Mutating a nanobody against a PBP domain-containing protein

The target is a PBP domain-containing protein from Bacteriovoracales: MAIRYIITLFILLSLGAQAQTSYLVMSSTESSIDESIDLSDLRDIYLGNRIFWRNGDRIFPAHTTAKSNNITLFLKKVLYMSPRKYNKYWRRRLFSGKGHPPKELENDKNIIDYVKKTEGAIGLISQVPSTMDAGLFYFAPDNDGYGLKQIK

The starting binder is a nanobody, numbered sequentially along its chain: DVQLVESGGGLVQAGGSLRVSCAASGRSISDYSMGWFRQAPGKEREFVAAILRSGRYTYYADSVKGRFTISRDSAKNTVYLQMNSLKPEDTAVYYCAATEIAAPAYLLRAEEYNYWGQGTQVTVSS

Folding the sequences together gives this model.
């Protein structure tokens, strides 16, 4: 068992020092706690290709508006999309009845509140709160670029 | 806002069974995660059982697991706690509570519940 902690300043050393890391926050169900989520899972979730957790609960993804720096980096690094391409992708799927985009909220606080009140929710935030709530689980990208590491 | 009224408490012999009810009015119980807490004289209020807002998951304190069952009836807007194999240490005032929170770990914490009933006394004699 190797748990990697990604909250290190060494991830931000080069020209990427201005880049911000997206953190994942989710509430748990019993099955969700045991589920290991990697970057391909996130891709499938945020592109609407995966809509159920293993326990059968519906997934409700959320992020801030596409104008925020952390969501733009997530779109580029995890979804391989510019904000414009991402919006076009979802307009096409919505128009053809193939799904609804992730919920857009204004800030990290709204994402966290949504996750607290919505079974099966998963959210992208720009900063882990200094006082992390014991009832939520927070994940950061690992240094290997293959997955996510729980930091709470 | 939701109002909660417990009923069905009483005196019961050890080993017996009792069902307490929590009738809700004002709002549907389907809008809330529901919890049962209890408080014995001189002790702090403690978590007993909870049912998530969707109704799909239930949680129990270790001391009651296997003996107590929380359930709800949305048509009657009522939450139940079926208590079997009662012990003298189950003697307490039982409180019903409601919260909009759906994250499971929060349901163990009394401070996360916004709406409370007045309680119903359960007494288990030896």

All structures and binding effects here are computed, and only experiments could confirm them.

How would you describe the impact of L52I/E100D on binding in the first round?

Prediction: positive, most likely. In the binder's CDR2 loop, I52 rests against target E119 just as L52 does. In CDR3, D100 keeps the salt bridge that E100 makes with target K117 and also packs against that lysine. Aspartate is one carbon shorter than glutamate, which may make the charge pair snugger, although either mutation could account for the gain. This variant becomes the incumbent, the design that later rounds build on and are compared with.

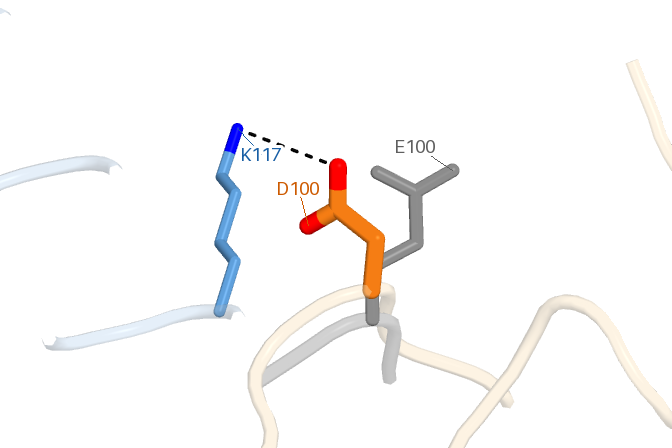
Binder mutation E100D beside target K117, with the old side chain gray, the new one orange and target residues blue. The close-ups each come from a single predicted structure, whose polar contacts are dashed; the text goes by what most predictions agree on, which may be fewer bonds.

True or false: S54K/Y57F/Y106R would outperform the incumbent.

Prediction: false, it would underperform badly, and no reliable pose emerges. In the incumbent, binder S54 hydrogen-bonds to target E119, Y57 to target N55 and D57, and Y106 to target D133. All three mutations remove a hydroxyl, which may matter more than the positive charges they add near target acids. All three are dropped.

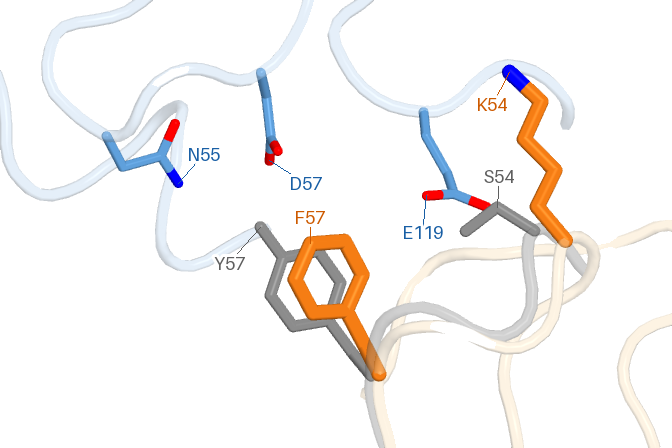
Y57F and S54K laid onto the earlier design's pose, with target N55, D57 and E119.

Should D100E/I101V go into affinity maturation?

Prediction: no; it seems to undermine binding severely, and the model cannot place the binder with confidence. Binder D100 pairs with target K117, while I101 leans on target K116. Glutamate at 100 already forms the salt bridge in the starting design, so suspicion falls on the smaller valine, or on the combination.

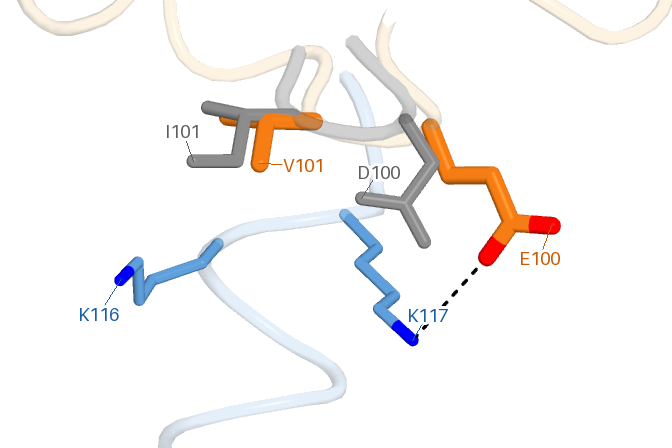
D100E and I101V with target K116 and K117.

What does A105L/Y106N/N114D do to binding?

Prediction: it most likely helps a great deal. In CDR3, binder A105 touches only target G135, whereas L105 also reaches F137, a natural partner for a hydrophobic side chain. N106 gives up tyrosine's packing on target K116 and L136 but keeps the hydrogen bond to D133 and the contact with G135. Binder D114 has no lasting contact with the target.

Nearby, binder R109 loses its salt bridge to target D133, while binder E112 gains one to target K116, despite coming close to the like-charged D133. Removing the bulky ring may give E112 access to the lysine. The three mutations share the credit and are carried into the new incumbent.

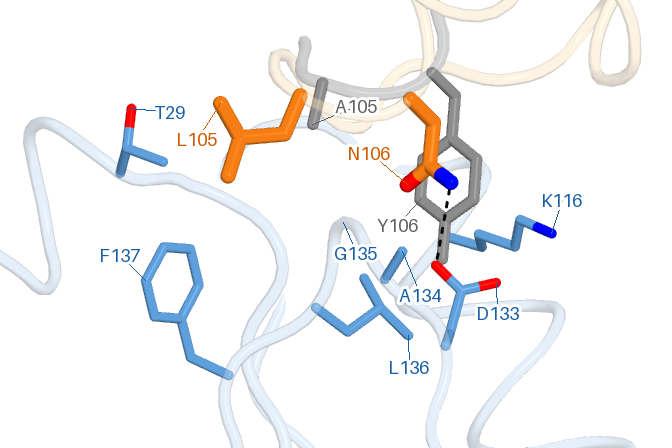
Y106N and A105L with target residues including K116, D133, G135 and F137.

True or false: I52G/R56H would beat this incumbent.

Prediction: false, it would fall far behind. Glycine at binder position 52 only grazes target E119, and H56 trades arginine's salt bridge with target D57 for a hydrogen bond and packing. Histidine is mostly neutral, so it is probably a poorer partner for an acid. New contacts from binder R53 and A102 to target E119 do not make up the difference.

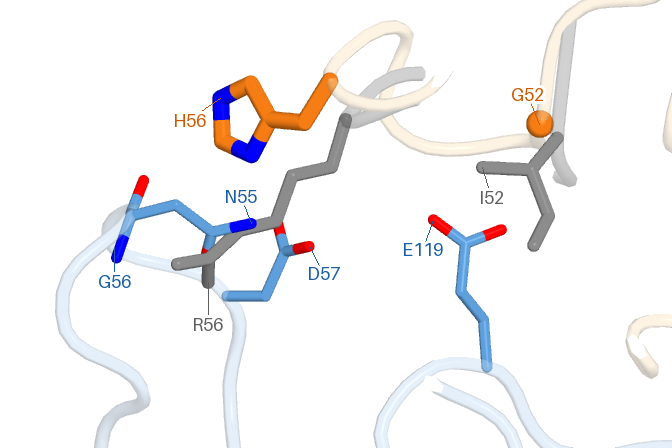
R56H and I52G, with the old binder laid onto the new pose, near target N55, D57 and E119.

Does R56S/I101A/A103L belong in the maturing design?

Prediction: no; binding seems much weaker, with no trustworthy pose. Serine cannot reproduce binder R56's salt bridge to target D57, and alanine offers less surface than I101 to target K116 and K117. Binder A103 lies close enough to target K116 for a backbone-to-backbone hydrogen bond, so leucine may crowd it. Any of these could be responsible.

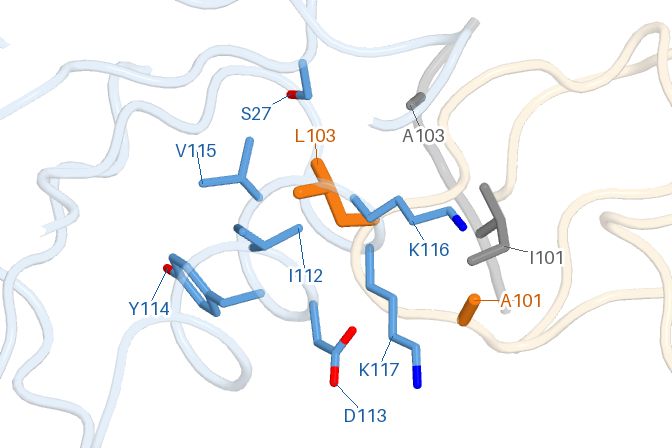
A103L and I101A laid onto the earlier design's pose, with target residues including V115, K116 and K117.

How would you rate the effect of L105R/N106Y/R109Q?

Prediction: strongly negative, most likely. Binder R105 still lies against target G135 and F137 and adds a hydrogen bond to the backbone of A134. Y106 recovers its broad packing around target K116 and L136, while Q109 loses arginine's contact with target A134. More contacts need not mean a better design: placing a charge on the hydrophobic patch may cost more than they return.

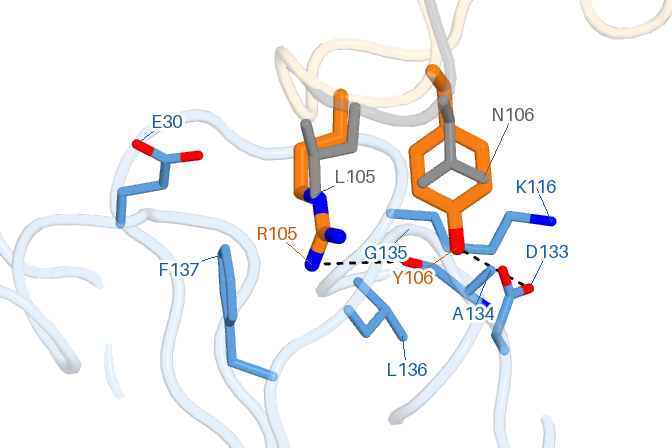
N106Y and L105R with target residues including K116, D133, A134 and F137.

True or false: S54I/Y59F/R109S would improve on the incumbent.

Prediction: false, it would do far worse, and its pose is uncertain. Binder S54 hydrogen-bonds to target E119 through both backbone and side chain, and isoleucine puts a bulky nonpolar group in place of the hydroxyl. R109S shortens the side chain that rests on target A134. Binder Y59 has no steady contact to lose, making the other two mutations the likelier causes.

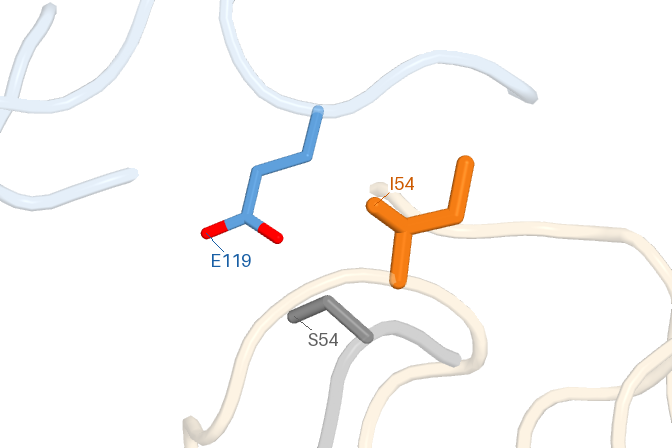
S54I beside target E119.

Should R53K/Y57N/L105V be carried forward?

Prediction: no; it seems to damage binding heavily. Binder K53 preserves arginine's hydrogen bond to the backbone of target K117. However, binder N57 leaves target D57 and bonds to E119 instead, and V105 no longer reaches target F137. The backbone bond from binder S54 to target E119 and the packing of binder A103 on target K116 also vanish. The shorter side chains appear to loosen both loops.

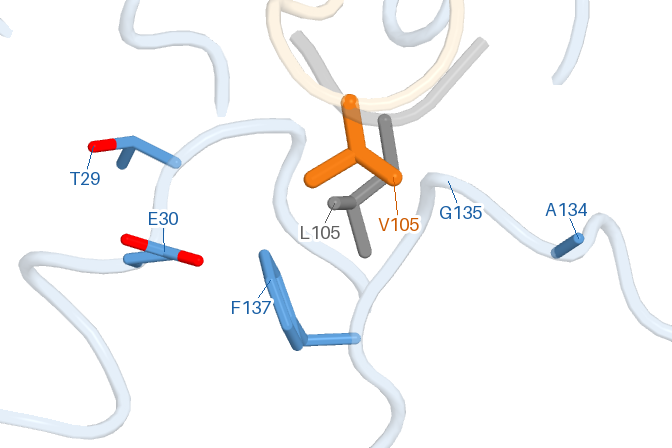
L105V with target residues including A134, G135 and F137.

What impact would you expect from Y57Q/P104I/L105S?

Prediction: a large negative one, most likely, with no dependable pose. Glutamine removes the binder ring that lies on target D57, and serine removes the leucine covering target G135 and F137. Binder P104 only brushes target S27, S28 and T29, but proline restricts the backbone and may help shape CDR3. The three effects cannot be separated.

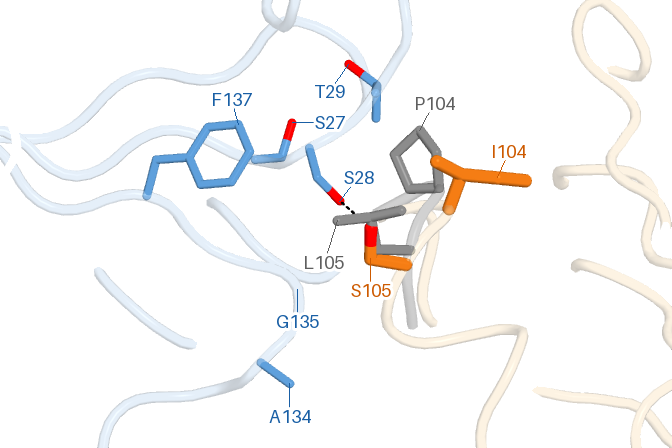
L105S and P104I with target residues including S27, T29, G135 and F137.

True or false: I101Q/A102G would bind better than the incumbent.

Prediction: false, it would bind far less well, and the model settles on no convincing pose. Binder I101 packs against target K116 and K117, while A102 packs on K117 and shares a backbone hydrogen bond with K116. Lysine has a long hydrocarbon stem that suits nonpolar neighbors. Glutamine may suit it less, and glycine both removes a methyl group and makes the loop more flexible.

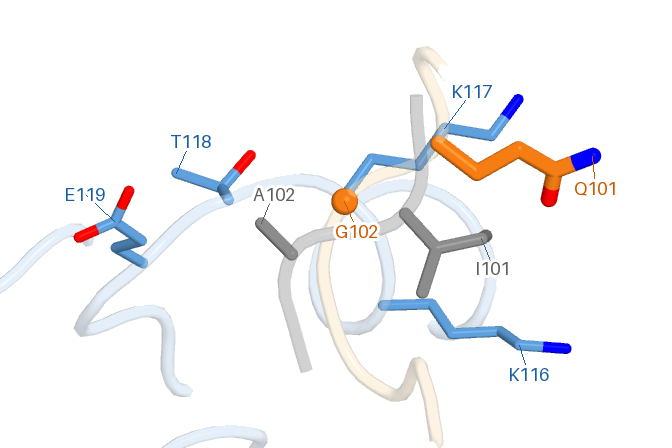
A102G and I101Q laid onto the earlier design's pose, with target K116, K117, T118 and E119.

Is I52G/L105R/R109Q worth adopting?

Prediction: no; it seems to weaken binding sharply. Binder G52 again all but loses target E119, even as R53, Y57 and A102 gain contacts with it. Binder R105 again bonds to the backbone of target A134, and Q109 loses its hold there. N106 is retained this time, so the returning tyrosine is probably not the whole explanation for the earlier loss with L105R/N106Y/R109Q.

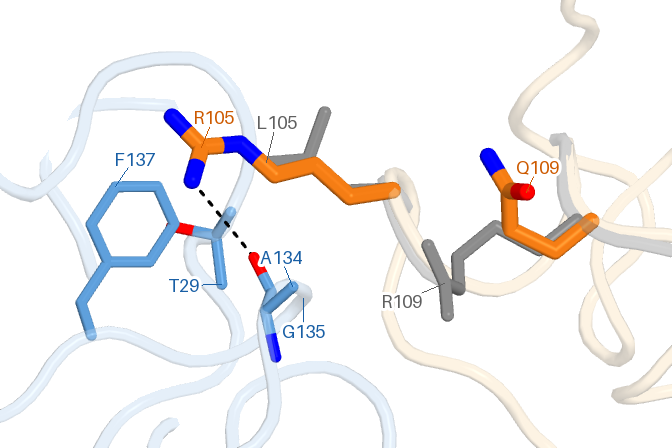
L105R and R109Q with target T29, A134, G135 and F137.

How is I52L/R109G/E112N likely to affect binding?

Prediction: very negatively. Binder L52 packs on target E119 as isoleucine does, but G109 loses target A134, and binder A103 stops packing on target K116. N112 escapes glutamate's repulsion from target D133 while surrendering its salt bridge to K116. That bridge may be worth the repulsion, though the loss at 109 clouds the comparison.

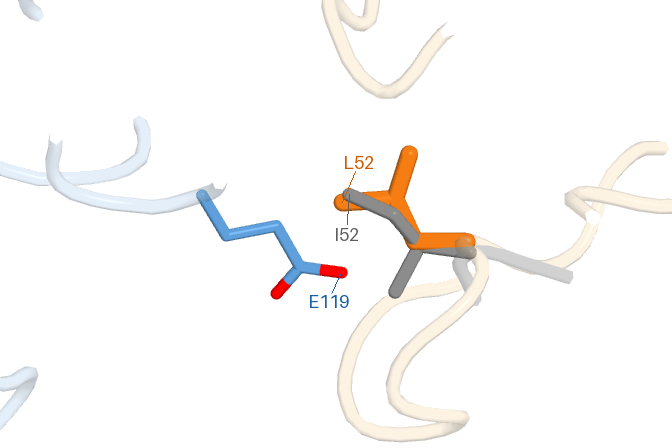
I52L beside target E119.

True or false: S54W/Y57H/D100N would overtake the incumbent.

Prediction: false, it would trail by a wide margin. Binder W54 loses serine's hydrogen bonds to target E119 and scarcely meets K117. Binder H57 keeps the hydrogen bond and packing with target D57, and both it and A102 gain packing on target E119. Yet two salt bridges disappear: neutral N100 merely packs on target K117, and binder R56 loses its bridge to target D57. The added packing seems a poor exchange.

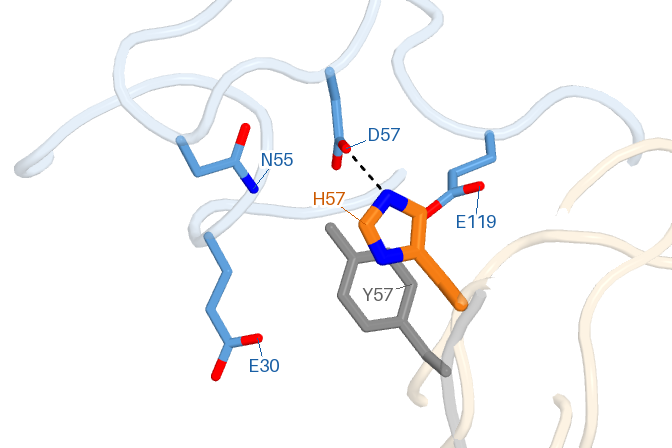
Y57H with target E30, N55, D57 and E119.

Should D100E/N106Y join the design?

Prediction: no; it seems to reduce binding, clearly but not drastically. Both positions return to their starting residues. Binder E100 makes the same kinds of contact with target K117 as D100. Y106 regains packing on target K116 and L136, but binder E112 loses its salt bridge to K116. Competition with the ring is a tempting explanation, yet that bridge is not lost with L105R/N106Y/R109Q, so tyrosine does not always exclude it.

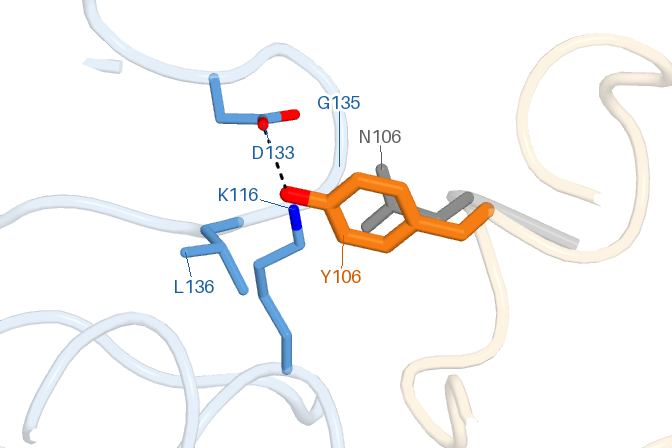
N106Y with target K116, D133, G135 and L136.

What would I52E/D100Q do to binding?

Prediction: most likely great harm, and no credible pose is found. Glutamate at binder position 52 would put a negative charge against target E119, where isoleucine packs without repulsion. Glutamine at 100 removes the charge that pairs with target K117. Both mutations plausibly spoil the electrostatic match.

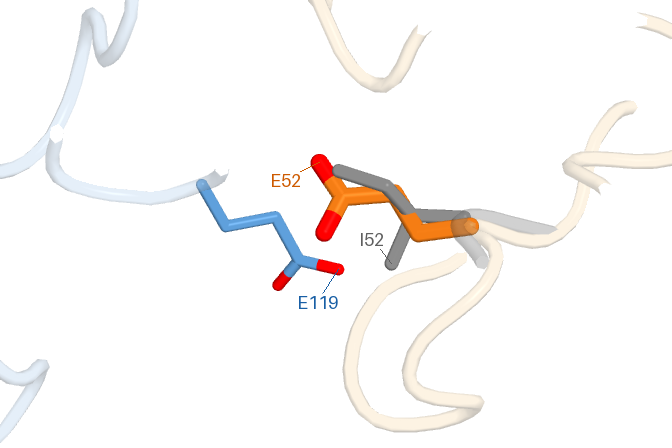
I52E laid onto the earlier design's pose, beside target E119.

True or false: Y57Q/D100N would outdo the incumbent.

Prediction: false, it would fall well short. Binder Q57 has no stable contact, where tyrosine both packs on and hydrogen-bonds to target D57. N100 still lies against target K117 but cannot form a salt bridge. Being polar is apparently not enough to replace the ring and the charge together.

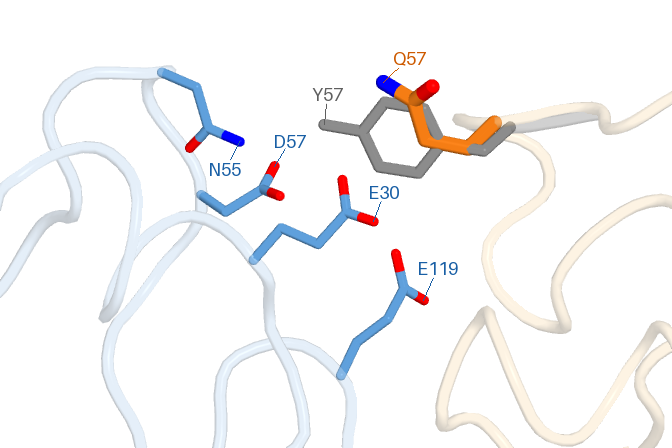
Y57Q with target E30, N55, D57 and E119.

The best design overall comes from the fourth round and carries L52I/E100D/A105L/Y106N/N114D. It is predicted to bind far better than the starting nanobody, with moderate confidence in the modelled interface.

Its sequence is: DVQLVESGGGLVQAGGSLRVSCAASGRSISDYSMGWFRQAPGKEREFVAAIIRSGRYTYYADSVKGRFTISRDSAKNTVYLQMNSLKPEDTAVYYCAATDIAAPLNLLRAEEYDYWGQGTQVTVSS

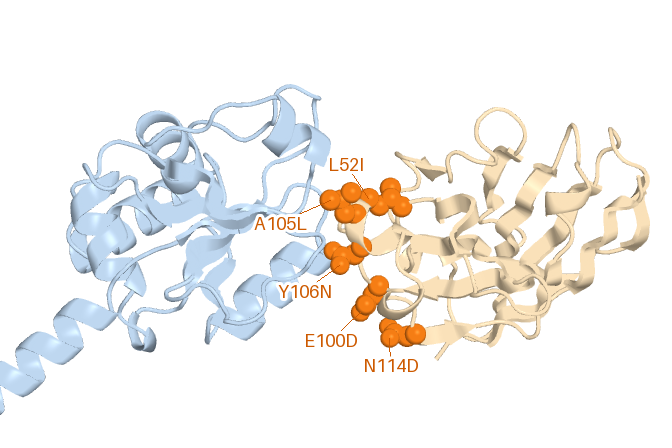
The whole final complex, with the target pale blue, the binder pale orange and side chains that differ from the start shown as orange spheres.

So what does this target want from a binder? Since every round changes several residues, the preferences are inferences. Around target K116 and K117, the predictions favor acids at binder positions 100 and 112, isoleucine at 101, and small alanines at 102 and 103, whose backbones bond to K116. Binder R53 adds a hydrogen bond to the backbone of target K117. At target E119 they favor a branched nonpolar residue at binder 52 and serine at 54, and at target D57, arginine at binder 56 and tyrosine at 57. Along target D133 to F137, they favor leucine at binder 105, compact asparagine at 106 and arginine at 109.

The predictions argue against neutralizing the salt bridges, shrinking the side chains that pack on the target, placing an acid against target E119, adding bulk at binder 54, and putting a charge at binder 105.